The target was nucleoside 2-deoxyribosyltransferase from Paenibacillus larvae, modelled with this sequence: MLPCLVVMAETGPFPQGFHGQLAMTLQECGYKASSLLIESNGSFEKINEQEPESAFIKDQMEQAELVLFDFTLPSPNSYYSAGLARGLGCKTVYSIREGELAESPSWVRRNSPMVWSSPEDFLELLQEKLHLLEEEEDAVQSV

The starting design was a 63-residue minibinder: SPLKVMFELLAEYHDLLYKNTKHDEKTLKFGDSFKKSFVSLNKKGKSPSGPVKKIEKFIKENQ

Predicted structure:
């Protein structure tokens, strides 16, 4: 399975168990999900304001085939990590809840984000996005 | 809004930093320092011009 690094802002819009559903969805698409070391598995109410060092984030991103960002609850960490990922040339997928899109920085909007309305919609959009990316790669190789 | 502008600049400058320099420990520590300075000044309602000048200089000197 291909490594996928999940970078989500401090939680609030996601129900209990969403991270497990996300990991299963990624696995069905051929990805093994990992998250940044900020504790997020099954406990979205306790996200420390301390941010991991850039050296650690860089090491995680270099191992990842894909980096998934959600910008619904923005933080400085989310945006500096997104800048780091682009500067490193990582393959990325952006997401944001539709109610937050209009107030988001243009950085998010110009990166073709998945604009989701519910957790279930998030997972459906993600499957579609990843299948499209796989089809593009297969088409390039078969030419 | 000031918060929206801060987020945009953080992403843009970190992209520029890592795209244009070696990804060594010095550069990564500089990036962490830039983020802290920028966020701190923004919380105080102060201009980020100092940190911006420093990161632009660092990028030029370390390309």
């Amino acid at each position: 399975m291909l490594p996928c690094l999940v970078v989500m802002a401090e939680t609030g819009p996601f129900p209990q168990g969403f991270h497990g559903q996300l990991a299963m969805t990624l696995q069905e698409c051929g990805y093994k999900a990992s998250s940044l070391l900020i504790e997020s598995n099954g406990s979205f109410e306790k996200i420390n304001e301390q941010e991991p060092e850039s050296a650690f984030i860089k090491d995680q991103m270099e191992q990842a085939e894909l980096v998934l960002f959600d910008f619904t609850l923005p933080s400085p960490n989310s945006y500096y990590s997104a800048g780091l990922a682009r500067g490193l040339g990582c393959k990325t997928v952006y997401s944001i809840r539709e109610g937050e899109l209009a107030e988001s920085p243009s950085w998010v909007r110009r990166n073709s984000p998945m604009v989701w309305s519910s957790p279930e919609d998030f997972l459906e959009l993600l499957q579609e996005k990843l299948h499209l990316l796989e089809e593009e790669e297969d088409a390039v190789q078969s030419v | 809004s000031p918060l929206k502008v801060m987020f945009e600049l953080l992403a843009e400058y970190h992209d520029l930093l890592y795209k244009n320099t070696k990804h060594d420990e010095k550069t990564l520590k500089f990036g962490d320092s830039f983020k802290k300075s920028f966020v701190s000044l923004n919380k105080k309602g102060k201009s980020p011009s100092g940190p911006v000048k420093k990161i632009e200089k660092f990028i030029k000197e370390n390309q």

The site centred on a target helix bearing Y79, Y80, G83, L84, R86 and G87, preceded by the P74–P76 loop. Target P105, W107 and R110 lay on one flank, and E51, S54 and K58 on the other. The binder's first helix covered the centre and the W107 flank, while its second reached the S54 flank.

All structures were generated by a model, and every effect on binding was predicted from them, not measured. Each round was built on and compared with the best design so far, called the reference.

## Round 1: position 19

K19→R, in the binder's first helix, left predicted binding essentially unchanged and was not kept. Lysine had rested against target G87. Arginine lost that contact and sat near the like charge of target R86, so it had no evident advantage.

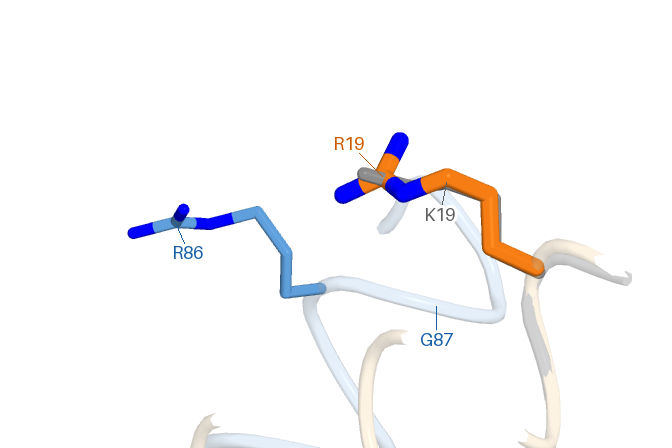
K19→R beside target R86 and G87, with the old side chain gray, the new one orange and target residues blue. The close-ups each come from a single predicted structure, whose polar contacts are dashed; the discussion ignores those that don't recur across predictions.

## Round 2: positions 11 and 18

Together, A11→Y and Y18→F in the first helix greatly reduced predicted binding, and both were discarded. Alanine had fitted against target Y79 and W107. Tyrosine left Y79 for target A82, G83 and R86, while binder E8 lost its salt bridge to target R110, suggesting that the ring displaced the helix. Binder F18 still touched target L84 and G87, though neither mutation's effect was isolated.

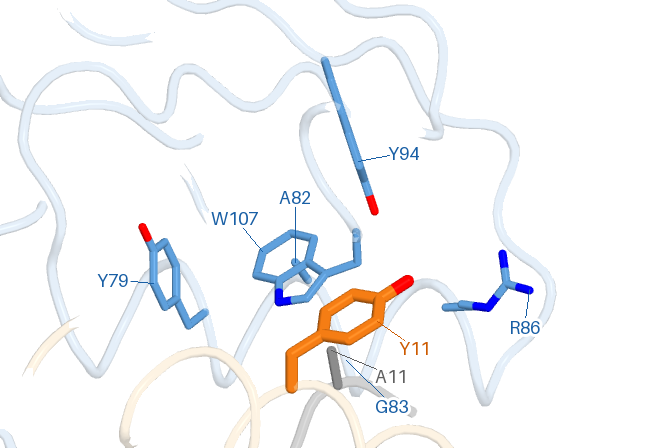
A11→Y among target Y79, A82, G83, R86 and W107.

## Round 3: position 11

With A11→H alone, the design was much less likely to bind, by the model, so alanine stayed. Histidine also traded target Y79 for A82 and G83, and binder K4 and F7 came off target P105. The space probably could not take a ring without disturbing its neighbours.

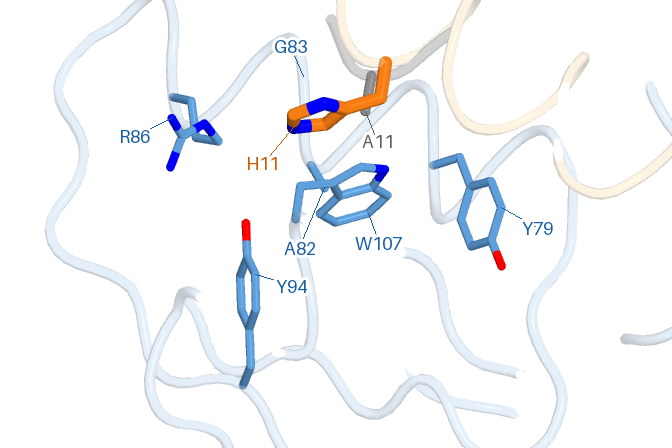
A11→H with target Y79, A82, G83 and W107.

## Round 4: position 23

H23→D, in the loop after the binder's first helix, sharply reduced predicted binding and was dropped. Histidine had lain against target K58 and L88. The variant could not be placed reliably, so the cause was uncertain, but a short, charged aspartate may replace that packing poorly, even beside a lysine.

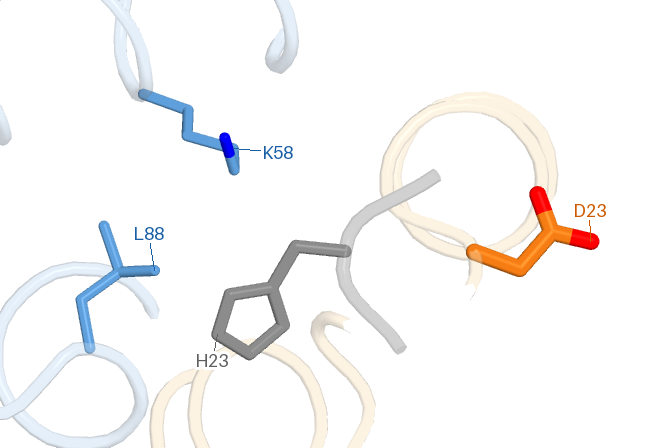
H23→D, overlaid on the earlier design's pose, near target K58 and L88.

## Round 5: positions 15 and 32

D15→Y and D32→Q improved predicted binding, and the pair entered the reference. In the first helix, tyrosine gave up aspartate's hydrogen bond to the target G87 backbone and lay across G83, R86, G87 and W107. Glycines leave a helix surface exposed, which can suit a flat ring. In the second helix, aspartate had hydrogen-bonded to target S54, whereas the longer glutamine bonded to target Y80 and the P52 backbone. Either mutation, or both, could have supplied the gain.

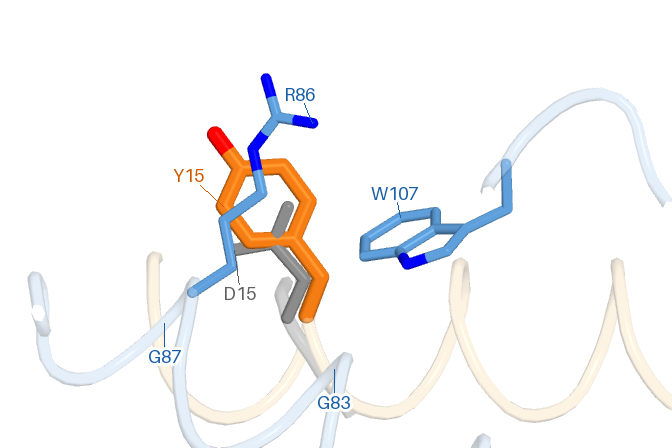
D15→Y against target G83, R86, G87 and W107.

## Round 6: position 18

Y18→P made binding far less likely in the model and was rejected. Tyrosine had covered target L84 and G87, and the variant had no dependable pose. Proline removes both the aromatic ring and a backbone hydrogen-bond donor, so it may have distorted the first helix as well as costing contact.

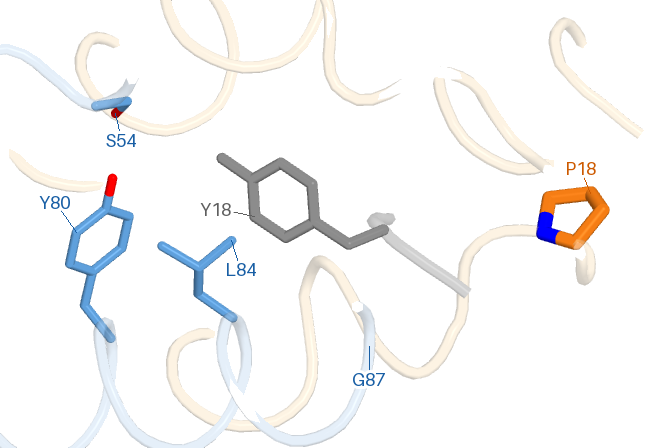
Y18→P, overlaid on the earlier design's pose, near target Y80, L84 and G87.

## Round 7: position 42

With N42→Y in the second helix, predicted binding improved, and the mutation was carried forward. Neither side chain touched the target consistently, so the contacts did not explain the gain.

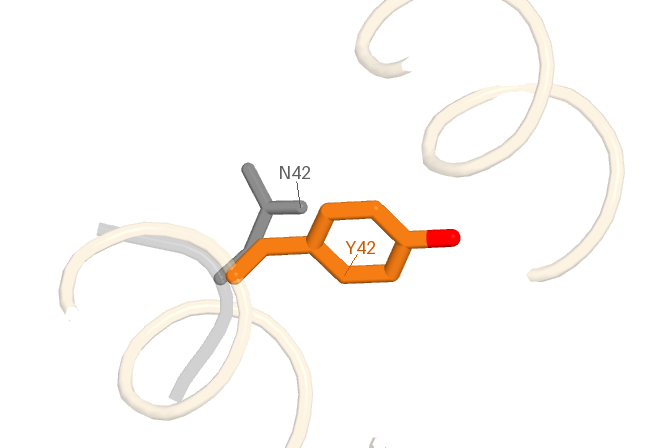
N42→Y, with no target residue near enough to draw.

## Round 8: position 7

F7→Y made no appreciable difference to predicted binding, and the reference kept phenylalanine. From the first helix, both rings met target P74, S75, P76 and Y79. The added hydroxyl was tolerated but formed no hydrogen bond with the target.

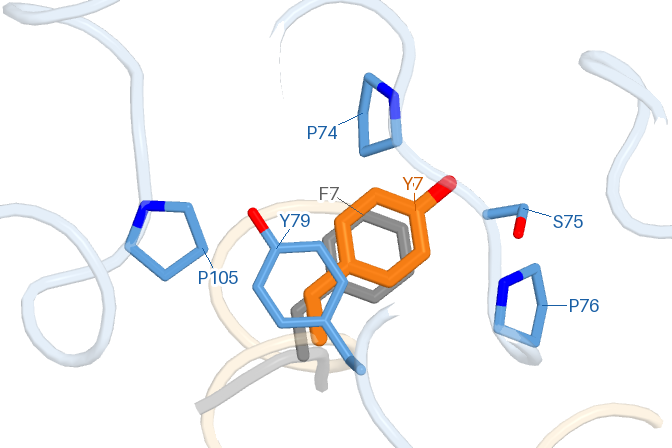
F7→Y beside target P74, S75, P76 and Y79.

## Round 9: position 13

Y13→L, in the first helix, reduced predicted binding and was set aside. Neither residue made lasting contact with the target, leaving the loss unexplained at the interface. Tyrosine may have supported the binder's own fold.

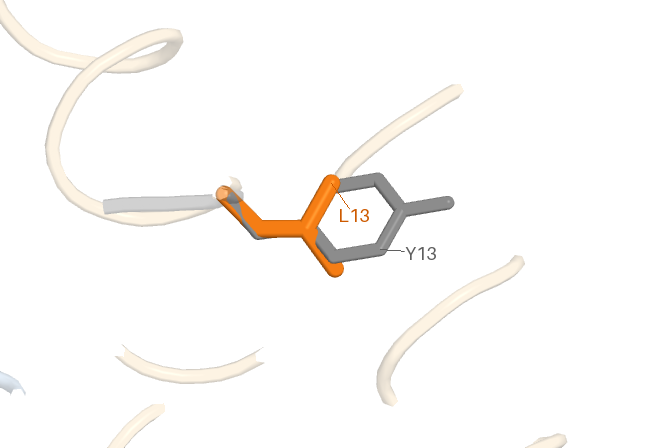
Y13→L, with no target residue within drawing range.

## Round 10: position 10

After L10→K, the design was much less likely to bind, by the model, and leucine was retained. It had sat against target P76 from the first helix. No trustworthy pose emerged for the variant, but putting a charge into a nonpolar contact was a plausible cost.

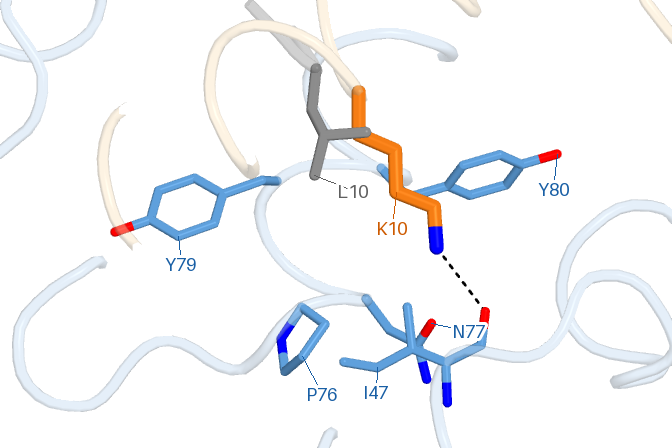
L10→K near target P76, N77, Y79 and Y80.

## Round 11: position 11

A11→R brought a large reduction in predicted binding and was not adopted. The model could not settle on a placement. As with the rings tried earlier, arginine was probably too large for alanine's space against target Y79 and W107.

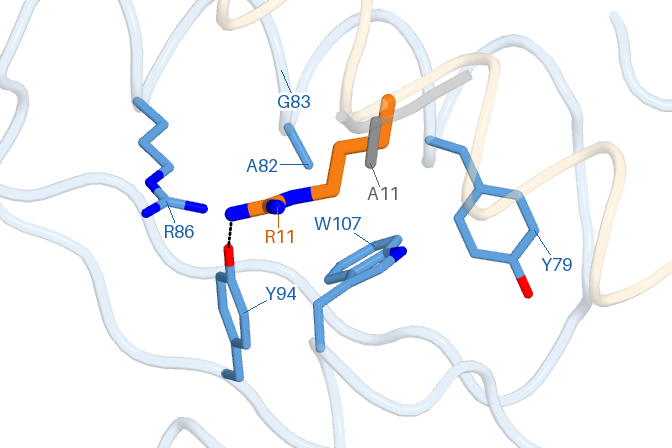
A11→R among target Y79, R86 and W107.

## Round 12: positions 7 and 39

Combining F7→M with V39→F reduced predicted binding, so the reference stood. Methionine lost target S75 and gained P105, replacing a rigid ring with a flexible chain. In the second helix, valine had touched target F44 and P76, whereas phenylalanine met only P76. A poorer fit around that proline was possible, but the two effects could not be separated.

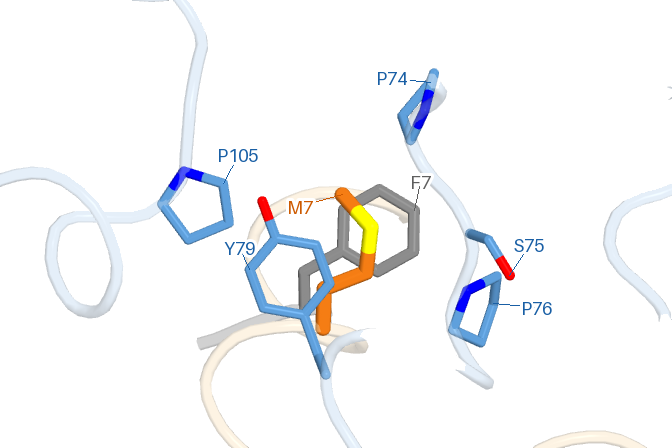
F7→M with target P74, P76, Y79 and P105.

## Round 13: positions 8 and 11

E8→V with A11→E left the design far less likely to bind, by the model, and neither was kept. In the first helix, valine still touched target P105 and W107, but could not reproduce glutamate's hydrogen bonds to the S106 and W107 backbone or its salt bridge with R110. Binder E11 kept alanine's contacts and paired with target R86, while binder E12 switched from target R110 to R86. The new charge pairs apparently failed to offset lost anchoring, crowding at position 11, or both.

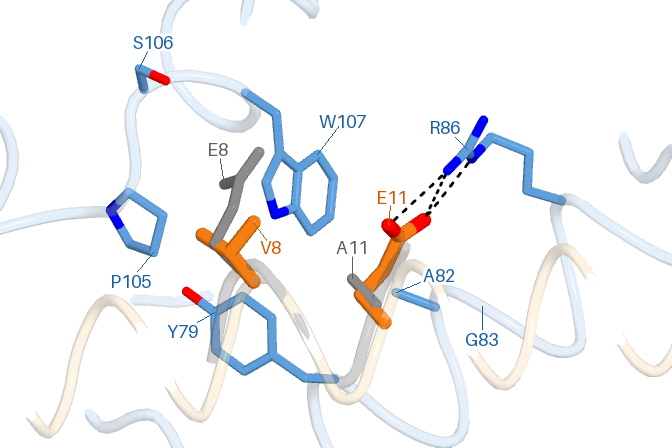
A11→E and E8→V near target Y79, R86, P105, S106 and W107.

## Round 14: positions 7 and 14

Pairing F7→Y with H14→T in the first helix improved predicted binding and gave a new reference. Tyrosine kept the ring's contacts and now hydrogen-bonded to the target P74 backbone. Threonine retained histidine's contacts with target Y80 and G83 and added L84, while binder Y18 gained a hydrogen bond to target Y80. Since F7→Y alone had been neutral, threonine seemed necessary for the gain, perhaps because its smaller size let both tyrosines settle into place.

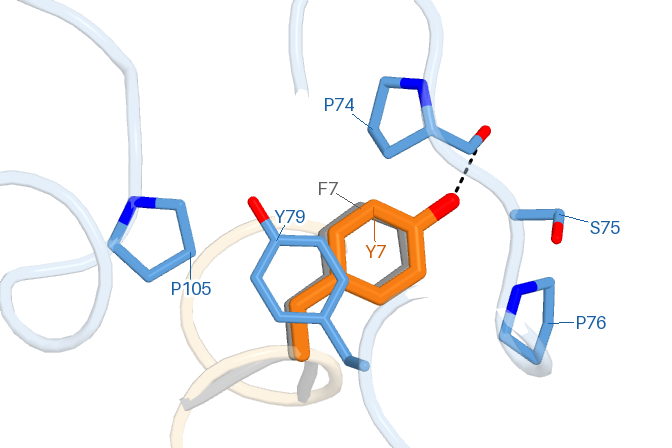
F7→Y alongside target P74, S75, P76 and Y79.

## Round 15: positions 7 and 18

Y7→I and Y18→E reduced predicted binding steeply and were discarded. Isoleucine touched only target Y79, abandoning the P74–P76 loop. Glutamate still met target L84 and G87 but lost tyrosine's packing and hydrogen bond with Y80. Either missing ring could have mattered.

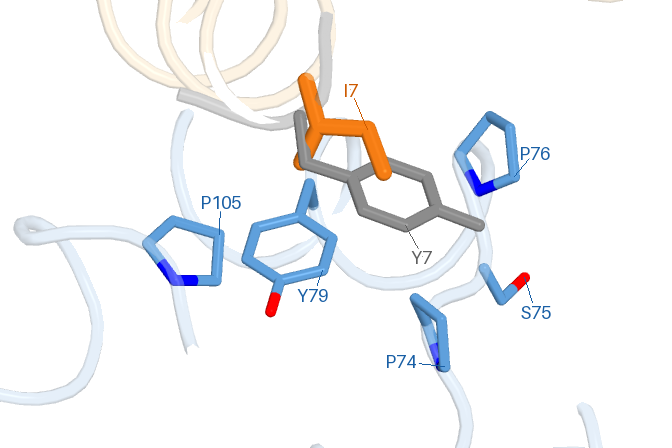
Y7→I near target P74, S75, P76 and Y79.

## Round 16: positions 11 and 28

With A11→R and L28→F, modelled binding became far less likely, and the reference held. Arginine sat near the positive charge of target R86, and binder E8 lost its hydrogen bond to the target S106 backbone. In the second helix, phenylalanine kept target S54 and K58 but exchanged A55 for L84 and L88. A11→R alone had already been very damaging, so this round said little about L28→F.

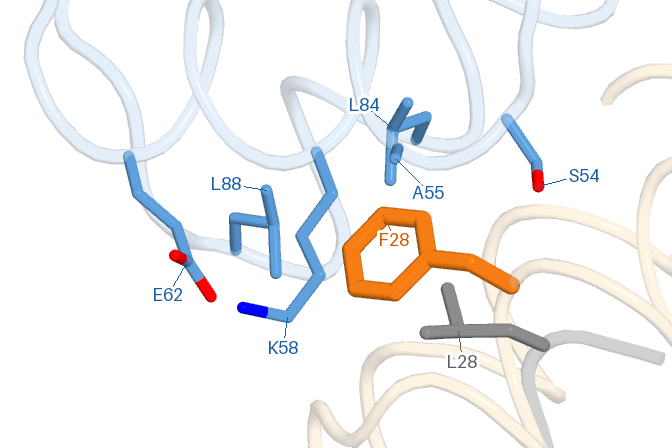
L28→F among target S54, A55, K58, L84 and L88.

## Round 17: positions 14 and 31

T14→H with G31→A greatly reduced predicted binding, and both were rejected. Restoring histidine removed the contact with target L84, and binder Y18 came away from target Y80, consistent with round 14. In the second helix, glycine had only grazed target S54 and Y80, and alanine grazed S54 alone. Its methyl group may also have interfered, since binder Q32 lost a hydrogen bond to the target S54 backbone.

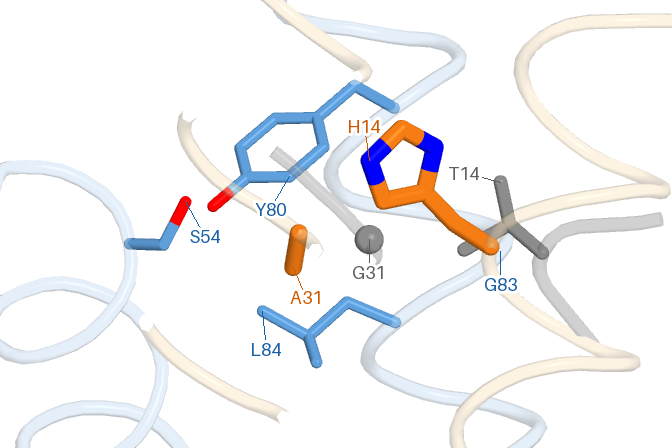
T14→H and G31→A with target S54, Y80, G83 and L84.

## The resulting design

The best design was the reference from round 14, carrying F7→Y, H14→T, D15→Y, D32→Q and N42→Y. Its predicted binding was greatly improved over the start, and its interface was modelled with confidence.

Final sequence: SPLKVMYELLAEYTYLLYKNTKHDEKTLKFGQSFKKSFVSLYKKGKSPSGPVKKIEKFIKENQ

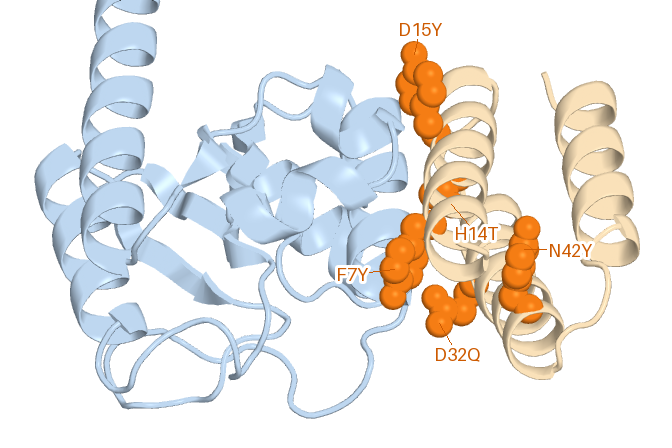
The final complex, with the target pale blue, the binder pale orange and side chains that differ from the start as orange spheres.

## What the target wants

The predictions favored a first helix with aromatic residues flanking a compact centre. Binder position 7 suited a ring against the target P74–P76 loop, and position 18 a tyrosine reaching target Y80 and L84. Tyrosine at 15 covered target G83 and G87, though it was tested only with Q32. Between the rings, the model preferred threonine to histidine at 14, always in paired mutations, and alanine to every replacement tried at 11.

Around this core, the favored design held target P76 with nonpolar L10 and V39, target R110 with acidic E8 and E12, and target K58 with H23 and L28. Binder Q32 ended up hydrogen-bonded to target S54, and binder K35 paired with target E51. Binder E12 and K35 were never varied. Tyrosines at binder positions 13 and 42 were preferred despite lacking steady target contact.

The predictions argued most clearly against bulk at binder position 11, lysine at 10, proline at 18 and aspartate at 23. With less certainty, because the mutations were paired, they also disfavored losing the ring at 7, the glutamate at 8 or the glycine at 31.